Antibody Fv variants against an Alistipes protein

The target is the large polyvalent protein associated domain-containing protein from Alistipes, possibly a single domain of it.

Target sequence: MMYSVSTELYEEVVTRLAEAIGGGSYFSGSLTFDREGIECRLTASVIVYRRRESYPEGDRDAIADLVPVWWEFHTTGPEGEMLNDFTFSEVRALF

Starting Fv, numbered sequentially along each chain: VH: EVQLVQSGAEVKKPGESLKISCKGSGYDFTDYLIGWVRQMPGKGLEWMGIIIFDRLGTRYSPSFQGQVTISADKSITTAYLQWSSLKASDTAMYYCARAGIGDNLKYDHWGQGTLVTVSS VL: DIVMTQTPLSSPVTLGQPASISCRSSQSVEYIDGINFFYWLQQRPGQPPRLLIYEASKRESGVPDRFSGSGAGTDFTLKISRVEAEDVGVYYCMQFYDQLFTFGGGTKVEIK

Predicted starting complex, target first:
């Protein structure tokens, strides 16, 4: 049975990944978190592209794109690991 | 000096196993991946897959998934390509190449190639 | 999977004349800001491949300025402004998208 990754789960991945990337130009690591009884683990190596954005409160460098050199996403329920339909392109679309 | 030195040519029979190597030197291997490329006699280049030394993660071309194993030994900065059971159709030149995994994702250095001949 | 189609398959060229090689991808591979992980490689007879162009149009260090790359989206071109004898060989396009590299079928450049 395939675990269907929700929009809300993608949004949580984006939030956690952005926090882990911080100000870097490259990220390599793993993120593990629990969501509604499902253990989620993203392991990724990504190149980070940024764009200077102007706001009334000042300029900042925001993530403009992520280039996935490597990724894997694992979902583990009470009865063990489940296949899932995660794609990194959905993560990229939310930045 | 950046170098990728591959193991020597191999002459094998169908059904035999084989592991060929690609040793890197002269750079920080944790910032790079190693890719493997096949070139059958008289044919073009085919990308087989990669290994990232940092996490030893692998990715395979769909055409080669399950056909070969890519691995590495970080302690000697060496990547490997291996077959559990060679076929005559595995006769080819095999190249390794490195690519940076930061802002320089490009195959900028190549090994000299390893010729593998599989015949009855 | 992405399919890369090169044309022509063979390009016989008179010394000193231009050559043009085309590569078409079955899928656009641009990232945000128009960034392309698209490459041109050269393989001289009996040698390993050599990187010529990366990011569609950037020359690798040590590559002569007679080589130029252009294109975006699905259509890319390698041009040699004046073919020299040392340019004989097979040229491959390649691209990177979502963890995978894909080669084109190759174009042979030869002197006629």
């Amino acid at each position: 049975m395939m675990y269907s990754v929700s929009t809300e789960l993608y949004e949580e991945v984006v939030t956690r990944l952005a926090e882990a990337i911080g100000g870097g130009s490259y990220f390599s690591g793993s993120l593990t978190f629990d969501r509604e009884g499902i253990e989620c683990r993203l392991t990724a190596s990504v190149i980070v592209y940024r764009r200077r954005e102007s706001y009334p409160e000042g300029d900042r460098d925001a993530i403009a794109d992520l280039v996935p050199v490597w990724w894997e996403f694992h979902t583990t329920g009470p009865e063990g690991e489940m296949l899932n339909d995660f794609t990194f392109s959905e993560v990229r679309a939310l930045f | 000096e950046v170098q990728l030195v591959q193991s020597g040519a191999e002459v094998k029979k169908p059904g035999e196993s084989l592991k060929i190597s690609c040793k890197g030197s002269g750079y920080d291997f944790t910032d790079y991946l190693i890719g493997w490329v096949r070139q059958m006699p008289g044919k073009g280049l085919e990308w087989m897959g990669i290994i990232i030394f940092d996490r030893l993660g692998t990715r395979y071309s769909p055409s080669f998934q399950g056909q070969v194993t890519i691995s590495a030994d970080k302690s000697i900065t060496t990547a490997y390509l291996q077959w559990s059971s060679l076929k005559a159709s595995d006769t080819a030149m095999y190249y390794c190449a490195r690519a940076g995994i930061g802002d320089n994702l490009k195959y900028d250095h190549w090994g000299q190639g390893t010729l593998v001949t599989v015949s009855s | 999977d992405i399919v890369m189609t090169q044309t022509p398959l063979s390009s016989p060229v008179t010394l000193g004349q231009p050559a043009s090689i085309s590569c078409r991808s079955s899928q656009s591979v641009e990232y945000i800001d128009g960034i392309n992980f698209f490459y041109w490689l050269q393989q001289r007879p009996g040698q390993p491949p050599r990187l010529l162009i990366y990011e569609a149009s950037k020359r690798e260090s040590g590559v002569p300025d007679r080589f130029s790359g252009s294109g975006a989206g699905t259509d890319f071109t390698l041009k040699i402004s004046r073919v020299e004898a040392e340019d004989v060989g097979v040229y491959y396009c390649m691209q990177f998208y979502d963890q995978l590299f894909t080669f084109g079928g190759g174009t042979k450049v030869e002197i006629k």

All structures and outcomes here are computed from predicted models of the interface, and none is measured.

The first variant, VL Y31F/I32L, is predicted to bind more weakly than the starting design, which remains the template. VL Tyr31 lies against target Asp65, Val67 and Arg92, while VL Ile32 meets target Ala64 and Asp65, hydrogen-bonding to the latter through its backbone. The mutations only remove a hydroxyl and move a branch, yet the variant cannot be placed reliably, so its contacts are unknown.

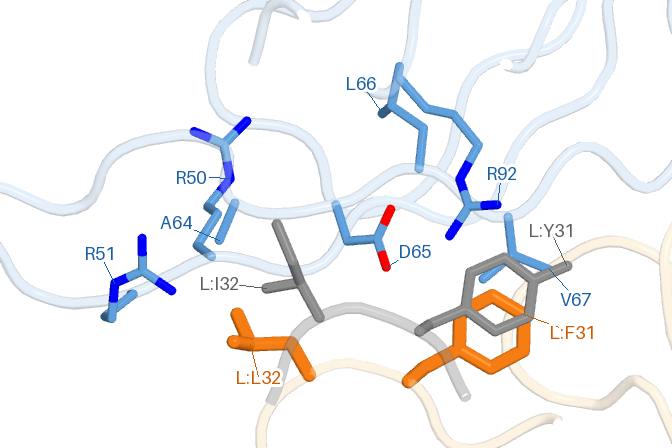
VL Y31F/I32L near target Asp65, Val67 and Arg92, with old side chains gray, new ones orange and target residues blue. Each close-up shows one of several predicted models, with close polar atoms joined by dashes; only those that persist from model to model count as bonds in the text.

VH D54I with VL Y31R is expected to hurt. Isoleucine cannot make the hydrogen bond from VH Asp54 to target Ser28, and VL Arg31 would bring positive charge near target Arg92. Either could matter, but the binding geometry is uncertain.

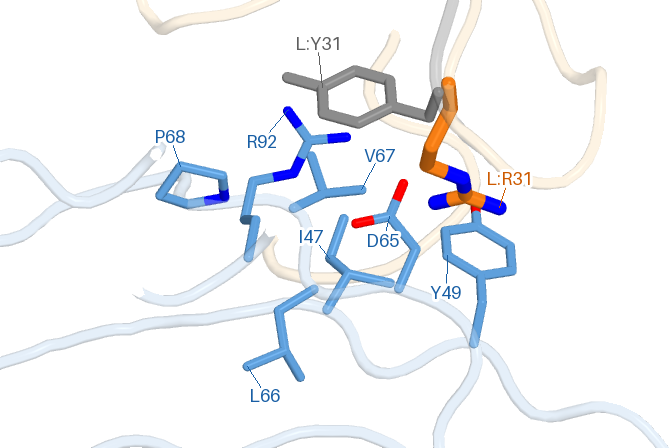
VL Y31R, overlaid on the template's pose, near target Asp65, Val67 and Arg92.

With VH I101V and VL F96V, the modelled interaction gets weaker. VH Ile101 rests on target Tyr26 and Val69, and VL Phe96 grazes target Val67, Pro68 and Val69. Shrinking both may leave this hydrophobic patch poorly covered, though no dependable structure confirms it.

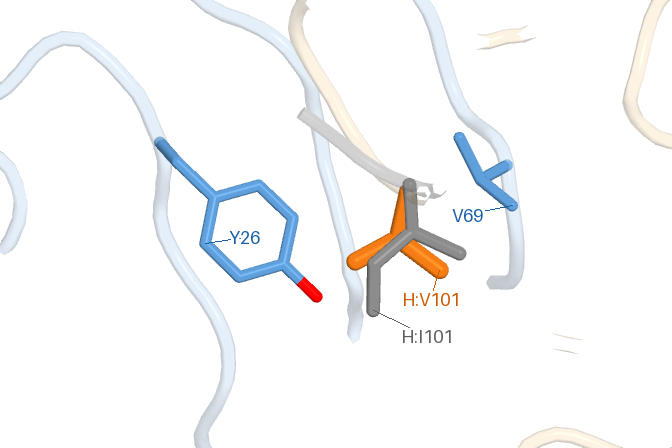
VH I101V, overlaid on the template's pose, beside target Tyr26 and Val69.

VH D54I/I101K is predicted to bind more weakly. It removes the hydrogen-bond partner of target Ser28 and puts a charge where isoleucine meets target Tyr26 and Val69. Burying lysine is usually costly, but its placement here is unresolved.

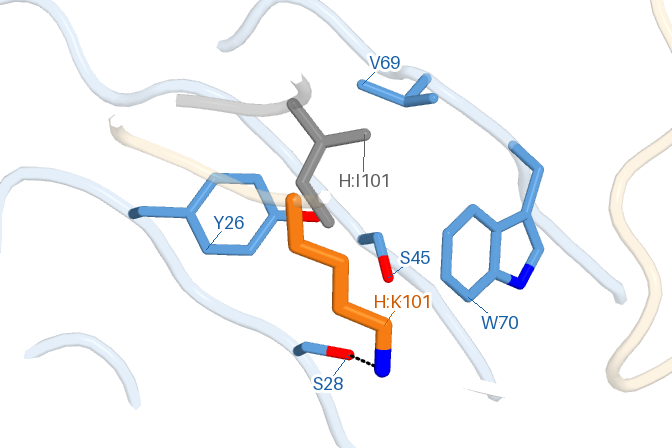
VH I101K among target Tyr26, Val69 and Trp70.

VH D54N/T58W weakens the modelled interaction. Asparagine could in principle keep the bond to target Ser28, while tryptophan adds considerable bulk where VH Thr58 brushes target Trp70. Without a trustworthy pose, crowding is only a guess.

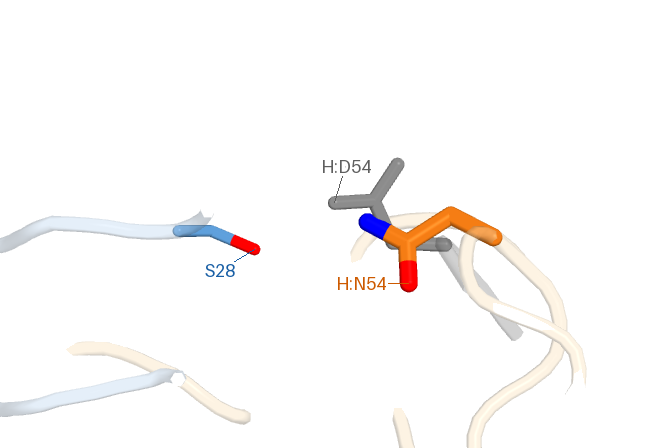
VH D54N beside target Ser28.

Combining VH L105F with VL I32M is expected to hurt. VH Leu105 sits on target Ile47, and VL Ile32 on target Ala64 and Asp65. Both replacements stay hydrophobic, which suggests that shape matters, although their contacts cannot be established.

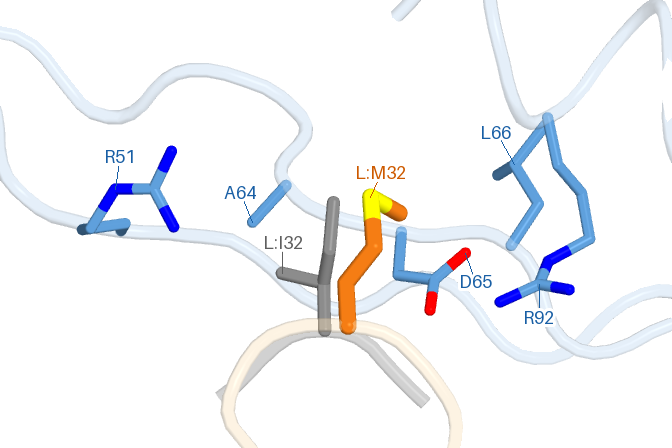
VL I32M, overlaid on the template's pose, near target Ala64 and Asp65.

For VH L105M with VL I32R, the prediction is weaker binding. Methionine offers target Ile47 a more flexible partner, and arginine might pair with target Asp65 but would also approach target Arg50 and Arg51. The model settles on no clear arrangement.

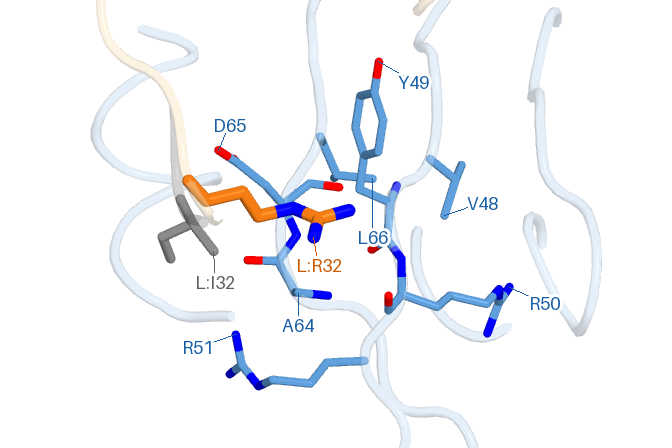
VL I32R, overlaid on the template's pose, near target Arg50, Arg51 and Asp65.

VL F37Y/D98F makes the modelled interaction weaker. VL Phe37, against target Tyr49 and Val67, gains a hydroxyl, and VL Asp98 gives up the group that hydrogen-bonds to target Trp71. The resulting pose is too uncertain to explain the loss.

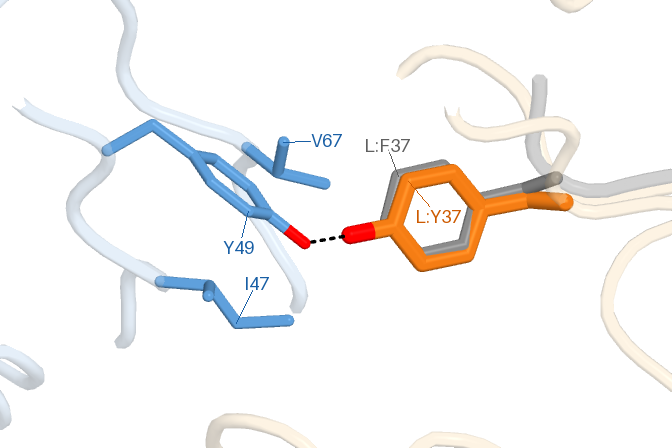
VL F37Y beside target Ile47, Tyr49 and Val67.

VH D54S/G102K is predicted to bind much more tightly and becomes the template. Where VH Gly102 only skims target Tyr26 and Ile47, lysine lies against Tyr26, plausibly because its long hydrocarbon stem suits an aromatic ring. VH Ser54 hardly reaches target Ser28, so that hydrogen bond goes. Elsewhere, VH Arg55 gains contact with target Ser28, and VL Phe96 and Gln99 with target Val69, while VH Arg59 leaves target Trp70. The added packing may explain the gain, but neither mutation is tested alone.

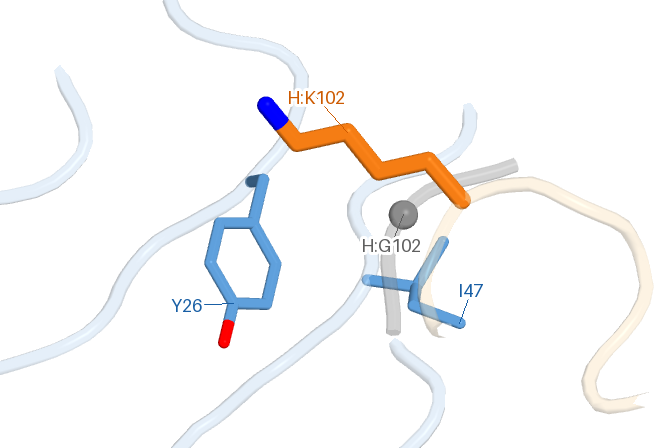
VH G102K beside target Tyr26 and Ile47.

On this template, VH G57N with VL F96I is expected to hurt badly. VH Asn57 gains packing against target Trp70, but VL Ile96 has no steady contact to replace the ring's hold on target Val69. VL Gln99 also leaves that valine, and VH Leu105 leaves target Ile47. New hydrogen bonds to target Tyr49 and Arg92 apparently cannot offset the lost hydrophobic cover.

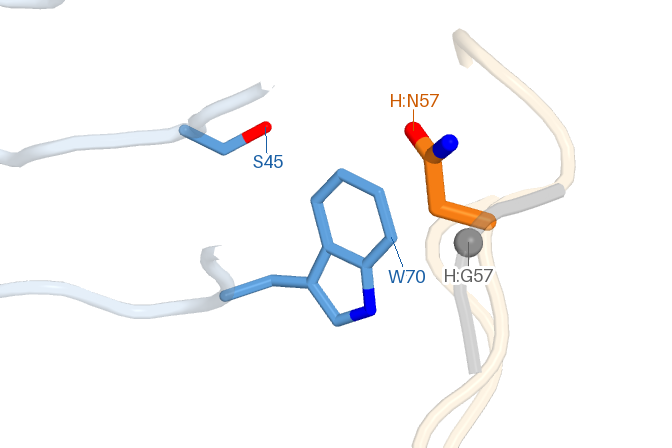
VH G57N near target Ser45 and Trp70.

With VL F37I/D98I, the modelled interaction gets much weaker. VL Ile37 still meets target Val67, but VL Ile98 leans on target Arg92 in place of the aspartate's contact with target Pro68 and hydrogen bond to Trp71. VL Gln99 also loses target Val69 and Trp70. A looser hold on this strand may outweigh gains such as a bond from VH Asn104 to target Tyr49.

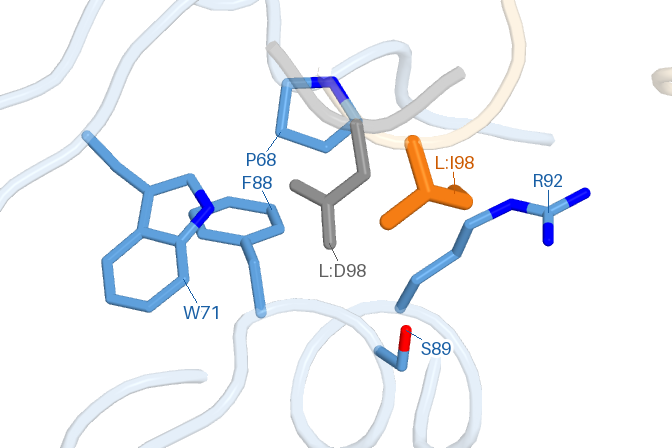
VL D98I among target Pro68, Trp71 and Arg92.

VH R55I/I101L is expected to help, and both mutations are carried forward. VH Arg55 lies over target Ser28 and Gly29, whereas isoleucine meets Gly29, Thr43 and Trp70, a surface that seems to suit a compact nonpolar group. VH Leu101 keeps target Tyr26 and reaches Val69, which the template's isoleucine no longer does. Hydrogen bonds form from VH Asp31, Ser54 and Asn104 to target Tyr26, Ser28 and Tyr49, respectively, although VL Tyr31 loses its packing.

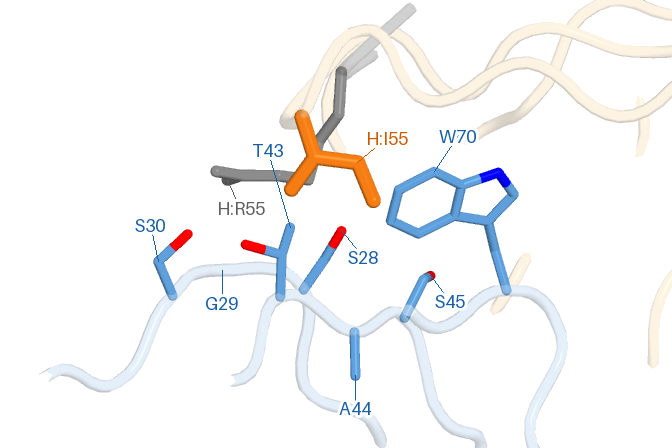
VH R55I among target Ser28, Gly29, Thr43 and Trp70.

VH L101I/K102G, which restores the starting residues there, is predicted to bind more weakly. Isoleucine retains target Tyr26 but loses Val69, and glycine scarcely reaches Tyr26. The bond from VH Asn104 to target Tyr49 also disappears, as does a salt bridge from VL Glu30 to target Arg92. This supports leucine and lysine as a pair without separating their contributions.

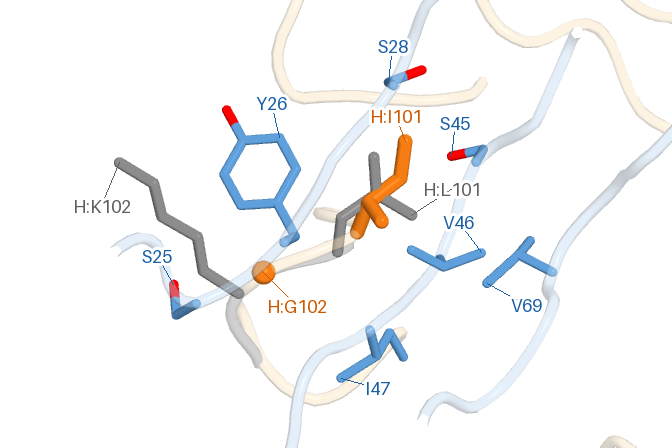
VH L101I/K102G near target Tyr26, Ile47 and Val69.

VH I55R/G57K greatly weakens the modelled interaction. VH Lys57 gains contact with target Trp70, but VH Arg55 only grazes the surface, giving up the isoleucine's fit against target Gly29, Thr43 and Trp70. The hydrogen bonds to target Tyr26, Ser28 and Tyr49 go too. Both variants that replace VH Gly57 fare badly, so the loop may need glycine, though each carries another mutation.

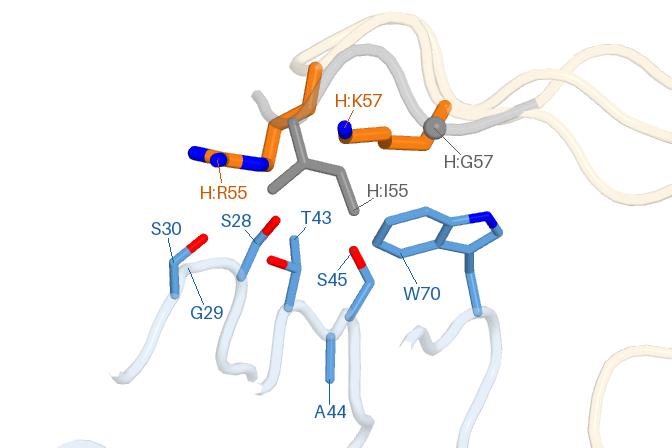
VH I55R/G57K near target Gly29, Thr43 and Trp70.

VH N104A/L105R is predicted to bind far more weakly. Alanine cannot keep the hydrogen bond from VH Asn104 to target Tyr49, and arginine brings charge to where VH Leu105 covers target Ile47 and Val69. Both are plausible costs, but no reliable pose emerges.

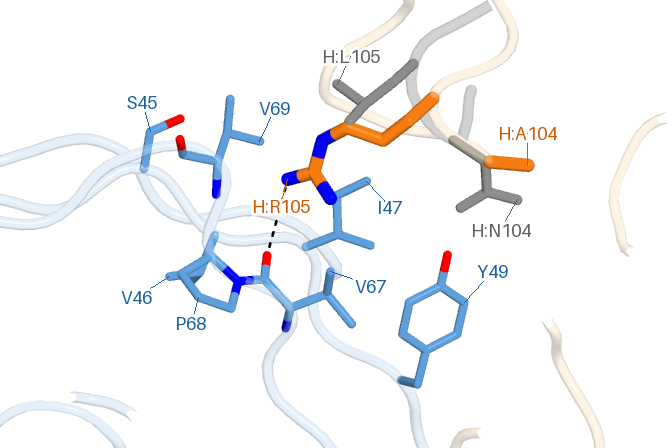
VH N104A/L105R near target Ile47, Tyr49 and Val69.

With VH D31V/I52V, the modelled interaction gets stronger, and this variant becomes the template. VH Val31 trades a hydrogen bond to target Tyr26 for packing against it, perhaps sparing the cost of stripping water from a carboxylate. The smaller VH Val52 keeps target Trp70 but loses Ser45, and VH Ile55 shifts from target Gly29 to Ser28. Either mutation could account for the gain.

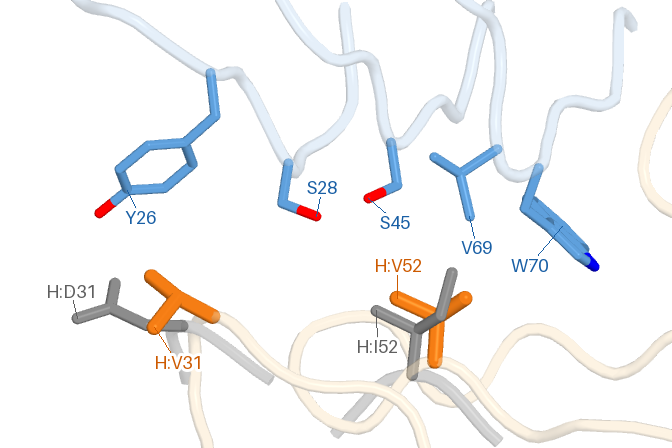
VH D31V/I52V near target Tyr26, Ser45 and Trp70.

VH S54R with VL F96G is expected to hurt severely. A long, charged side chain replaces the serine bonded to target Ser28, and glycine removes a ring in light contact with target Val67, Pro68 and Val69. Crowding or lost support for the binding loops could be responsible, but the variant's position on the target is unclear.

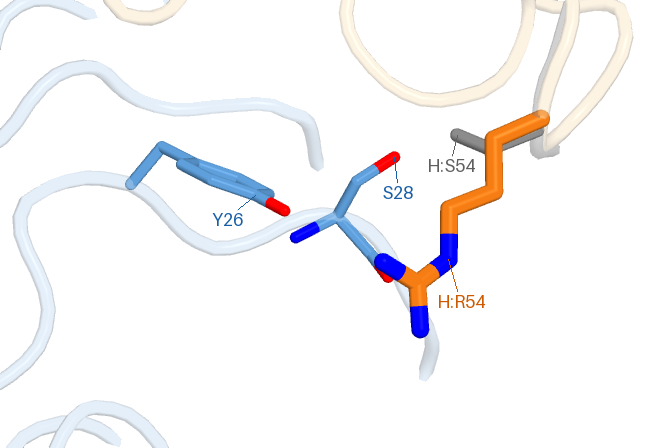
VH S54R beside target Tyr26 and Ser28.

The best design overall carries VH D31V/I52V/D54S/R55I/I101L/G102K with VL unchanged. Its interface is modelled with confidence, and it is predicted to bind much more tightly than the starting design.

Final Fv: VH: EVQLVQSGAEVKKPGESLKISCKGSGYDFTVYLIGWVRQMPGKGLEWMGIIVFSILGTRYSPSFQGQVTISADKSITTAYLQWSSLKASDTAMYYCARAGLKDNLKYDHWGQGTLVTVSS VL: DIVMTQTPLSSPVTLGQPASISCRSSQSVEYIDGINFFYWLQQRPGQPPRLLIYEASKRESGVPDRFSGSGAGTDFTLKISRVEAEDVGVYYCMQFYDQLFTFGGGTKVEIK

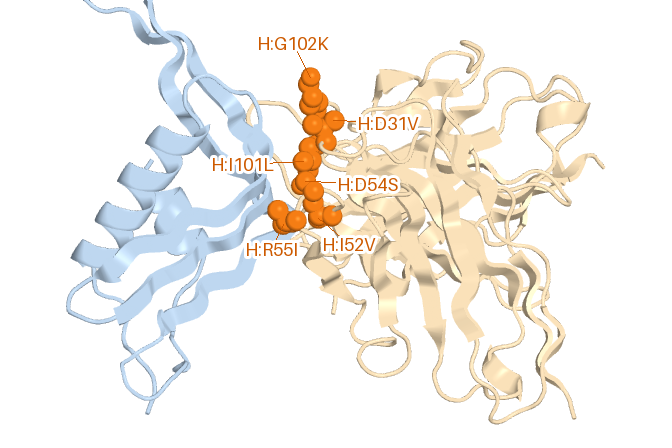
The final complex, with the target pale blue, the binder pale orange and side chains that differ from the start as orange spheres.

The predictions favor nonpolar cover over the target's strands, especially Tyr26, Ile47, Val69 and Trp70. VH Val31, Leu101 and Lys102 surround target Tyr26, VH Leu105 spans target Ile47 and Val69, and the compact VH Val52 and Ile55 join VH Arg59 against target Trp70. VL Ile32, Ile35 and Phe37 extend that cover to target Tyr49 and Val67. Small polar side chains suit VH positions 54 and 104, where serine and asparagine bond to target Ser28 and Tyr49. The favored model also has VH Arg59 and VL Gln99 bonded to the backbone of target Trp71, and an acidic VL Glu30 paired with target Arg92.

The predictions disfavor arginine at VH positions 54, 55 and 105, lysine at VH position 101, replacing VH Gly57, shrinking VL Phe96 and making VL Asp98 hydrophobic. Every variant with a VL mutation is predicted to bind more weakly, so that chain is best changed cautiously. Because all mutations come in pairs, each single-position preference remains an inference.